# Side-chain replacements in a minibinder for an ArsR-type protein

A surface that mixes hydrophobic and charged side chains poses two problems at once: a binder must cover the nonpolar groups while leaving nearby charges either paired or in water. The site examined here, on a bacterial HTH arsR-type domain-containing protein, is such a surface. It is mostly helical, with leucine, isoleucine and phenylalanine lying among lysine, arginine and glutamate.

Target sequence: MREKSNSADMAYKVKADFLRALSHPLRLKIIEILKHGEKSVGTLVKQLGIQQSSLSRHLLALRDAGILKSRQERTTVFYSVQDHDVFHVLRPIAVMLRKKFKESESVLFNLSKE

Starting binder, with 65 residues and three helices: SKAEEIIKRAKDFLRKKNTTLKQAKRFLLNVEFVKGLYMDEFDQKEVKEVLELIRKIKELIKEKQ

This is the structural model for those sequences.
Amino acid sequence: MREKSNSADMAYKVKADFLRALSHPLRLKIIEILKHGEKSVGTLVKQLGIQQSSLSRHLLALRDAGILKSRQERTTVFYSVQDHDVFHVLRPIAVMLRKKFKESESVLFNLSKE
Amino acid sequence: SKAEEIIKRAKDFLRKKNTTLKQAKRFLLNVEFVKGLYMDEFDQKEVKEVLELIRKIKELIKEKQ
């Protein structure tokens, strides 16, 4: 059964699994906060304002997907982006959404349109 | 830049006197949305400052509740 759709389906499954790992608001925030360098779990807890257990679950999922990497220094765990190409994946999404919500953004911020 | 605009507007909001709870909650929602659309363009200092200002708006909301 699985052999019939093996090679081609596996490539798409790998892509889908990678995209699934990104498909969470908190995970997207974590990745963007880490854009400019590594941060400890404690720093991420503080900046995100969430419980450490919830953060740890998302950090592990992102690490298992190959998006983040970790290192330990004594009792402190630091996370960083494994491959900065992830931002080349995310940036087009941000660009598309800015176009979609450009009118709403101006109204929300009371920005001049003239 | 968008970061500078967000920072300016958040500071202006925090300087206002007599803001209502409803106004503060609406402003927080709006600034969080625009931040989310543009955060990929912020540098390290801008990220730190924007997050700190949002924390201050959340504290204002807490005081009014």
């Amino acid at each position: 059964m699985r052999e019939k759709s093996n090679s081609a389906d596996m490539a798409y499954k790998v892509k889908a699994d990678f995209l699934r790992a990104l498909s969470h608001p908190l995970r997207l925030k974590i990745i963007e906060i880490l854009k400019h360098g590594e941060k400890s779990v404690g720093t991420l807890v503080k900046q995100l304002g969430i419980q450490q257990s919830s953060l740890s679950r998302h950090l592990l999922a992102l690490r298992d997907a190959g998006i983040l990497k970790s290192r330990q220094e004594r009792t402190t765990v630091f996370y960083s982006v494994q491959d900065h190409d992830v931002f080349h994946v995310l940036r087009p999404i941000a660009v598309m959404l800015r176009k979609k919500f450009k009118e709403s953004e101006s109204v929300l911020f009371n920005l001049s349109k003239e | 830049s968008k970061a500078e605009e967000i920072i300016k507007r958040a500071k202006d909001f925090l300087r206002k006197k007599n803001t209502t709870l409803k106004q503060a909650k609406r402003f927080l929602l709006n600034v969080e949305f625009v931040k989310g659309l543009y955060m990929d363009e912020f540098d390290q200092k801008e990220v730190k400052e924007v997050l700190e200002l949002i924390r201050k708006i959340k504290e204002l909301i807490k005081e009014k509740q």

Structures and outcomes are computed, not measured, with each effect taken from a comparison of predicted interfaces. Every mutant is made from the running best and judged against it. Replacements are always in the binder.

## The helix 2–helix 3 junction and helix 1

Y38W enlarges an aromatic side chain late in helix 2. The starting design has no reliable placement on the target, so the tyrosine has no assignable partners. The calculation is indifferent to the replacement, and tyrosine stays. The complex is still unresolved with tryptophan, suggesting that a larger ring here is not enough to anchor it.

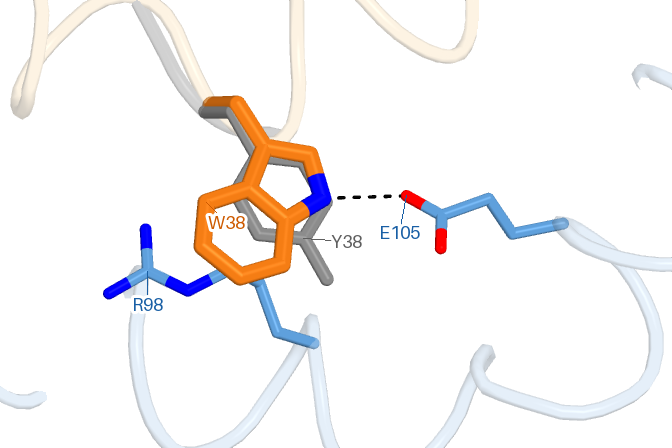
Y38W is shown with target R98 and E105, with the old side chain gray, the new one orange and target residues blue. Dashes in these pictures mark polar contacts in a single prediction; the discussion ignores those that don't recur across predictions.

F42M puts a flexible side chain in place of a ring in the loop between helices 2 and 3, where the original contacts are likewise unknown. This mutant is disfavored. It has no dependable binding geometry either, so contacts cannot explain the result.

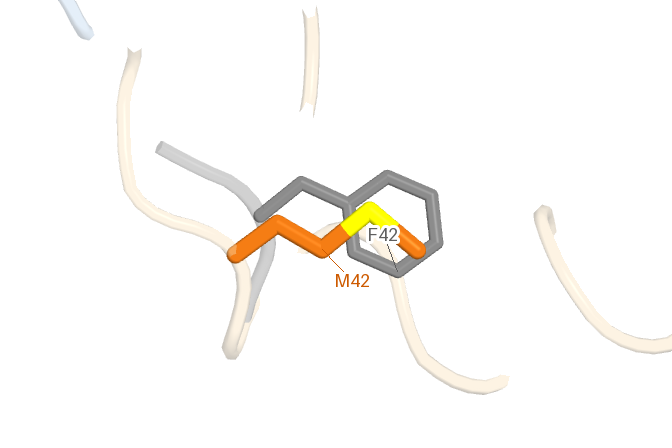
F42M is shown alone, as no target residue is near enough to draw.

In helix 1, I6L shifts the branch point of a hydrophobic residue whose partners are undefined. The calculation disfavors leucine. The binder's position remains uncertain, and whether the cost arises within the binder or at the interface is unclear.

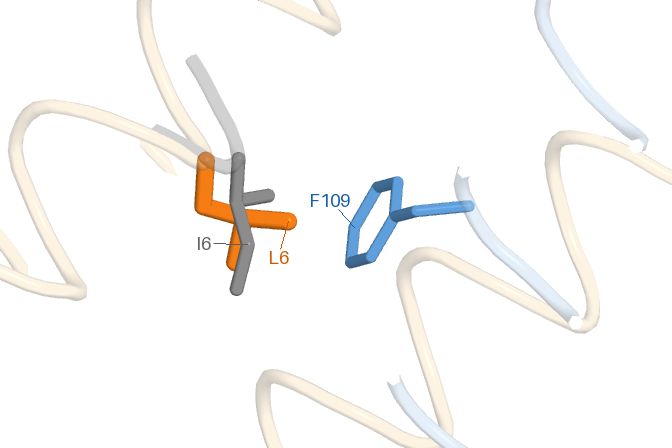
I6L is shown with target F109.

Q44E introduces a negative charge near the start of helix 3, again at a residue without established contacts. The ranking is essentially unchanged, and the starting design remains the running best. Glutamate does not settle the binder into a definite orientation.

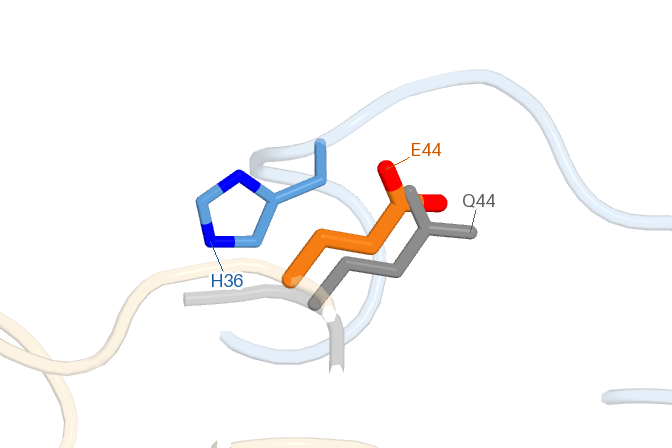
Q44E is shown with target H36.

One turn along helix 3, K48D reverses the charge of a lysine that also has no known partner. The mutant is favored by the calculation and becomes the running best. The complex is now well defined, with binder D48 forming a salt bridge to target K39 and a hydrogen bond to target Q47. A likely reason is that aspartate attracts a target lysine that the original side chain would repel.

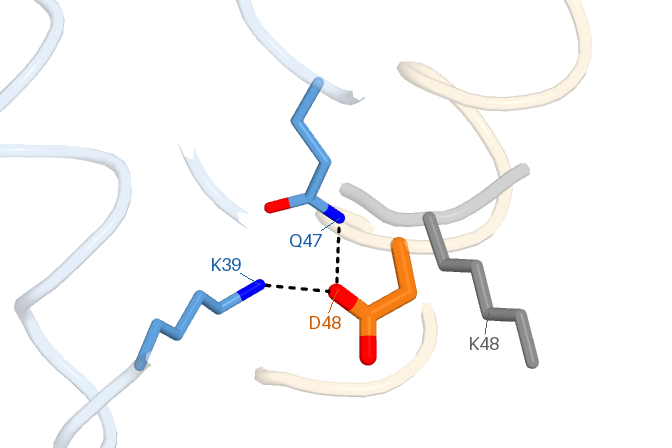
K48D is shown with target K39 and Q47.

## Helix 2 and the surroundings of target F109

Binder M39 rests against target E32 and I33, and M39Q substitutes a polar amide of similar length. The replacement is disfavored. The binder can no longer be placed with confidence, which suggests that methionine's nonpolar surface helps seat this end of helix 2.

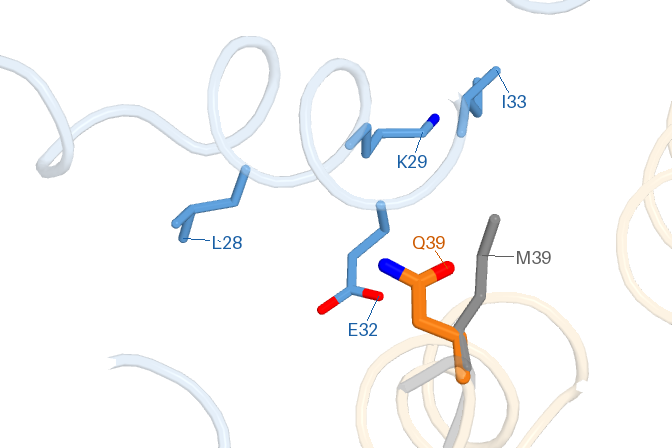
M39Q is shown with target L28, K29, E32 and I33.

V31A trims a helix 2 valine that lies against target F109. Neither version is preferred, so valine is retained. Alanine only grazes the ring, implying that this particular contact contributes little.

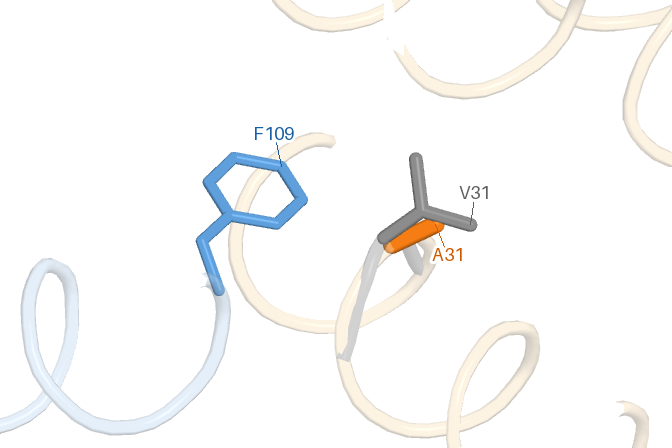
V31A is shown with target F109.

N30Y replaces an asparagine that touches target L108 and hydrogen bonds to its backbone. The calculation strongly favors this mutant, which is carried forward. Tyrosine gives up the hydrogen bond but covers both L108 and F109 of the target. Binder Q23 now reaches target E114, and binder R26 gains packing and a backbone hydrogen bond at target L111. Binder V34 leaves target F109, and binder D40 is no longer close to the like charge of target E32. The broad ring probably suits the hydrophobic pair better than a small amide does, and may help align the start of helix 2 with the target's C-terminal end.

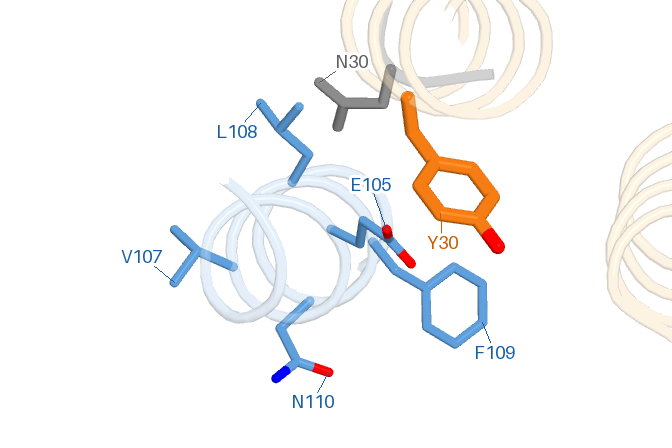
N30Y is shown with target E105, V107, L108, F109 and N110.

R26M removes the charge from an arginine that lies along target L111 and S112, hydrogen bonds to the L111 backbone and pairs with target E114. It is strongly disfavored. No trustworthy arrangement of the complex remains. Methionine can mimic arginine's aliphatic stem but not its polar tip, so the loss of the tip's interactions is a plausible cause.

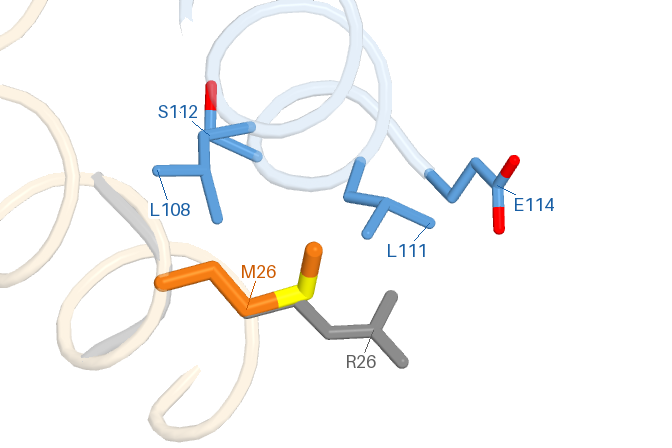
R26M is overlaid on the earlier design's pose, with target L108, L111, S112 and E114.

From helix 1, binder R9 leans on target F109, and R9V makes this side chain short and branched. The calculation disfavors the mutant by a wide margin. Valine scarcely reaches the ring, and contacts from binder F27 to target F109 and from binder Y38 to target E105 disappear. Shorter reach may contribute, though charge and helix-forming tendency also change.

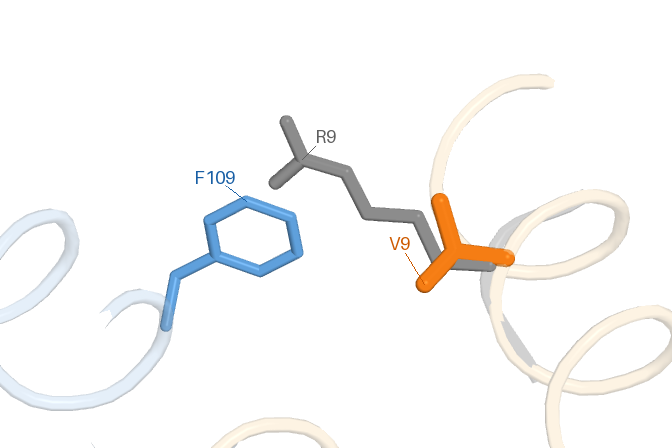
R9V is shown with target F109.

## The target's Q47 region and C-terminal end

K35S and R55L are made together, in helices 2 and 3 respectively. Neither original binder residue has a persistent target contact. The pair is favored, and both replacements enter the running best. Binder S35 remains without a steady partner, whereas binder L55 settles against target Q47. Target I33 gains binder V47 and loses binder M39, binder F33 leaves target S104, and binder D40 again approaches target E32. The new leucine contact offers a possible explanation, but neither replacement is tested alone, so the credit cannot be assigned.

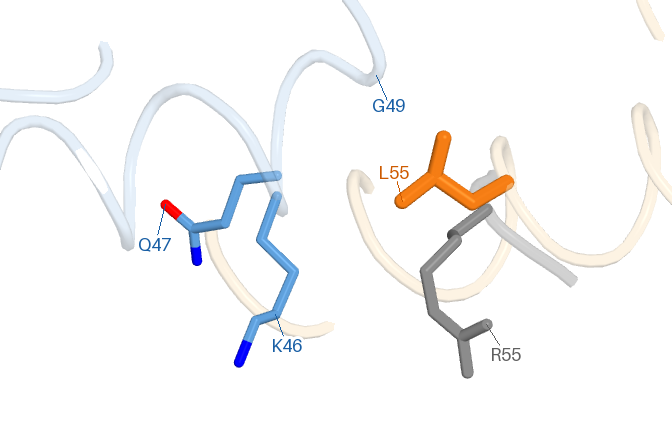
R55L is shown with target K46, Q47 and G49.

Y30T places a small hydroxyl-bearing residue where tyrosine spans target L108 and F109. Threonine is disfavored. It still touches both residues and hydrogen bonds to the L108 backbone, while binder V34 regains target F109. However, binder R26 no longer packs against target L111, nor binder L29 against target L108. As with asparagine, a backbone hydrogen bond appears to be a poor substitute for the ring's larger surface.

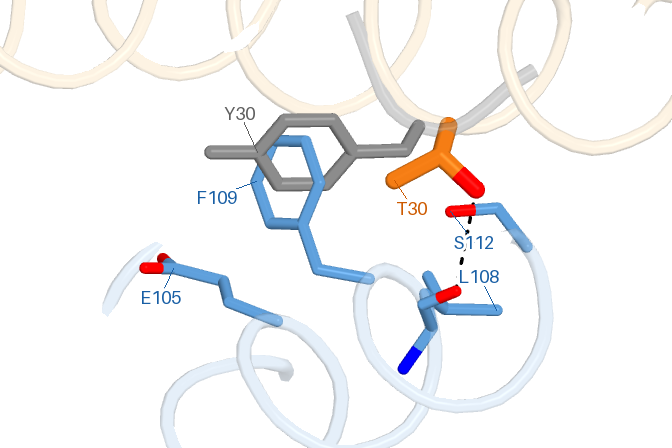
Y30T is shown with target E105, L108, F109 and S112.

The double mutant K2F and D48A alters two charged binder residues: K2 pairs with target E105, and D48 engages target K39 and Q47. This combination is heavily disfavored. Phenylalanine finds no lasting partner, and alanine only brushes target Q47. Binder Q23 and R26 also lose their hydrogen bonds to the target backbone, although binder Y30 gains target S112 and binder E41 pairs with target R91. Removing the original salt bridges probably matters, but the share due to each replacement is unknown.

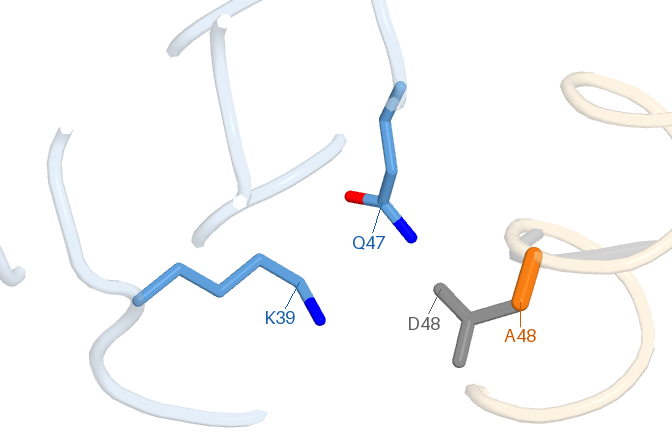
D48A is shown with target K39 and Q47.

F27P puts proline early in helix 2, replacing a ring that contacts target F109 and S112. The calculation shows no clear preference, and phenylalanine is kept. Proline retains only the S112 contact. Binder Q23 loses its hold on target K113 and E114, and binder R26 loses its backbone hydrogen bond. In exchange, binder R9 reaches target S112 and K113, and binder Y30 reaches S112. Proline usually strains a helix, but these new contacts may offset the losses.

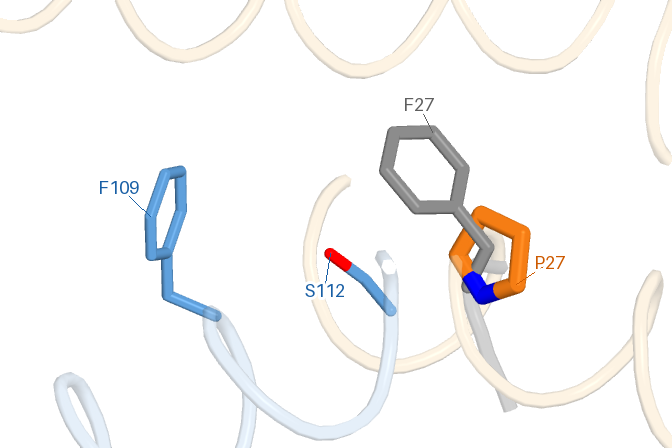
F27P is shown with target F109 and S112.

On helix 3, binder L51 lies across target I33 and Q47, and L51T makes it smaller and more polar. The mutant is disfavored by the calculation. Threonine keeps contact with I33 and forms a hydrogen bond to Q47. That bond presumably does not repay the loss of leucine's nonpolar bulk and stronger helical preference.

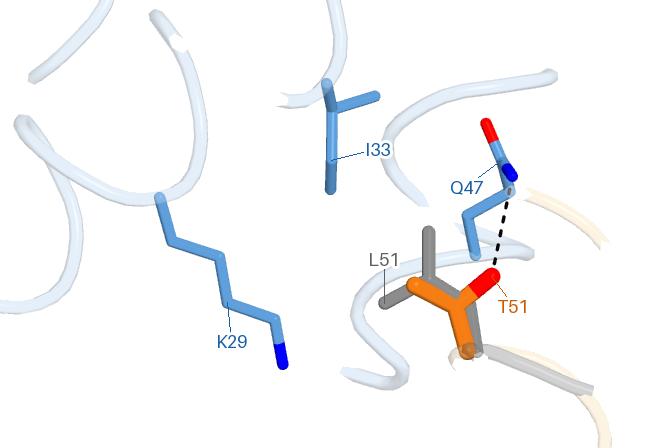
L51T is shown with target K29, I33 and Q47.

R26W and Y30S together replace the arginine that engages target L111, S112 and E114 and the tyrosine that covers target L108 and F109. The calculation disfavors the pair. Tryptophan lies against L111 and S112 without the salt bridge or hydrogen bond. Serine behaves like threonine, touching both hydrophobic residues and bonding to the L108 backbone. Elsewhere, binder L29 leaves target L108, and target K113 loses its bond to binder Q23 while coming near the like charge of binder R9. The result agrees with the single replacements at these positions, although it does not separate the two effects.

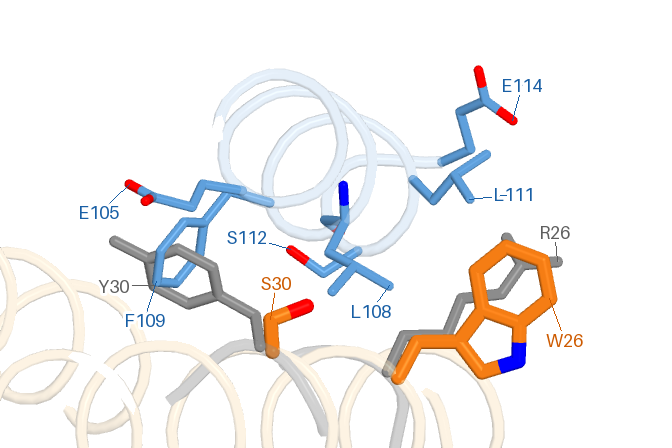
R26W and Y30S are shown with target E105, L108, F109, L111, S112 and E114.

## Charged side chains on helices 2 and 1

D40R reverses the charge of an aspartate that sits near acidic target E32, forms salt bridges with target R91 and R98, and makes a backbone hydrogen bond with target K35. The reversal is disfavored. Arginine keeps the backbone bond and rests against E32, but loses both salt bridges and brings a positive charge close to R91. Pairing with the target's arginines appears to matter more than avoiding its glutamate.

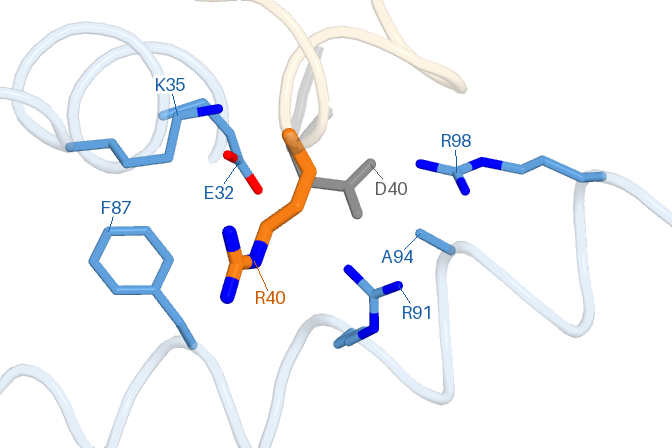
D40R is shown with target E32, K35, R91 and R98 among the surrounding residues.

R9L exchanges the helix 1 arginine that contacts target F109 for leucine. The calculation disfavors this mutant. Leucine maintains the contact, but binder F27 leaves target F109, and binder Q23 releases target K113 and E114. The same losses are tolerated in F27P, so they do not fully explain the outcome. Together with R9V, the result suggests that arginine's length or charge supplies something that a shorter nonpolar residue lacks.

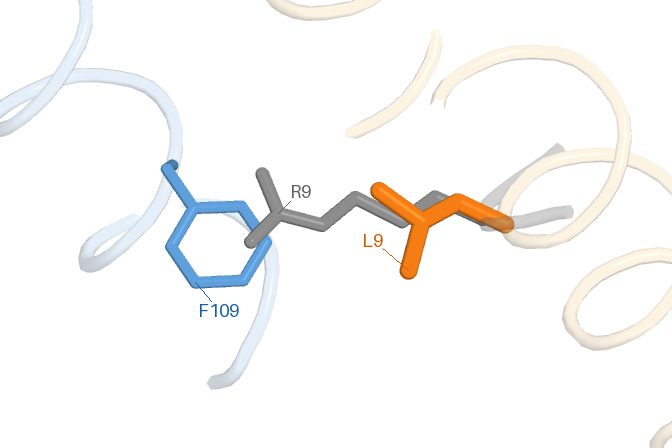
R9L is shown with target F109.

## The interface as a whole

The best design overall carries N30Y, K35S, K48D and R55L. It is strongly favored over the start and has a confidently predicted interface, though actual binding is untested.

Final sequence: SKAEEIIKRAKDFLRKKNTTLKQAKRFLLYVEFVSGLYMDEFDQKEVDEVLELILKIKELIKEKQ

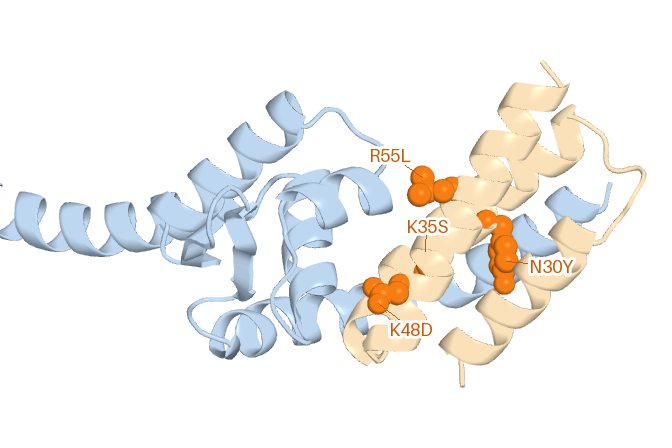
The final complex is shown with the target pale blue, the binder pale orange and the side chains that differ from the start as orange spheres.

The predictions favor a binder that lays helix 2 along the target's C-terminal helix. Binder position 30 is best served, among the residues tried, by an aromatic ring over target L108 and F109. Arginine is preferred at binder position 26, where it reaches the target's L111 backbone and E114, and at position 9, beside target F109.

At the far end of helix 2, the predictions favor nonpolar methionine at binder position 39 and an acid at position 40, facing target R91 and R98. Phenylalanine is preferred to methionine at loop position 42. Helix 3 does best with an acid at position 48, opposite target K39, and leucine at position 51, against target I33 and Q47. Leucine at binder position 55 is supported only in combination with serine at 35.

The calculation argues against positive charge at binder positions 40 and 48, small polar residues at 30 and 51, and nonpolar substitutes for the arginines at 9 and 26. Binder positions 27 and 31 tolerate the replacements tried. On this target, trading broad nonpolar packing for a hydrogen bond is predicted to give a poorer interface.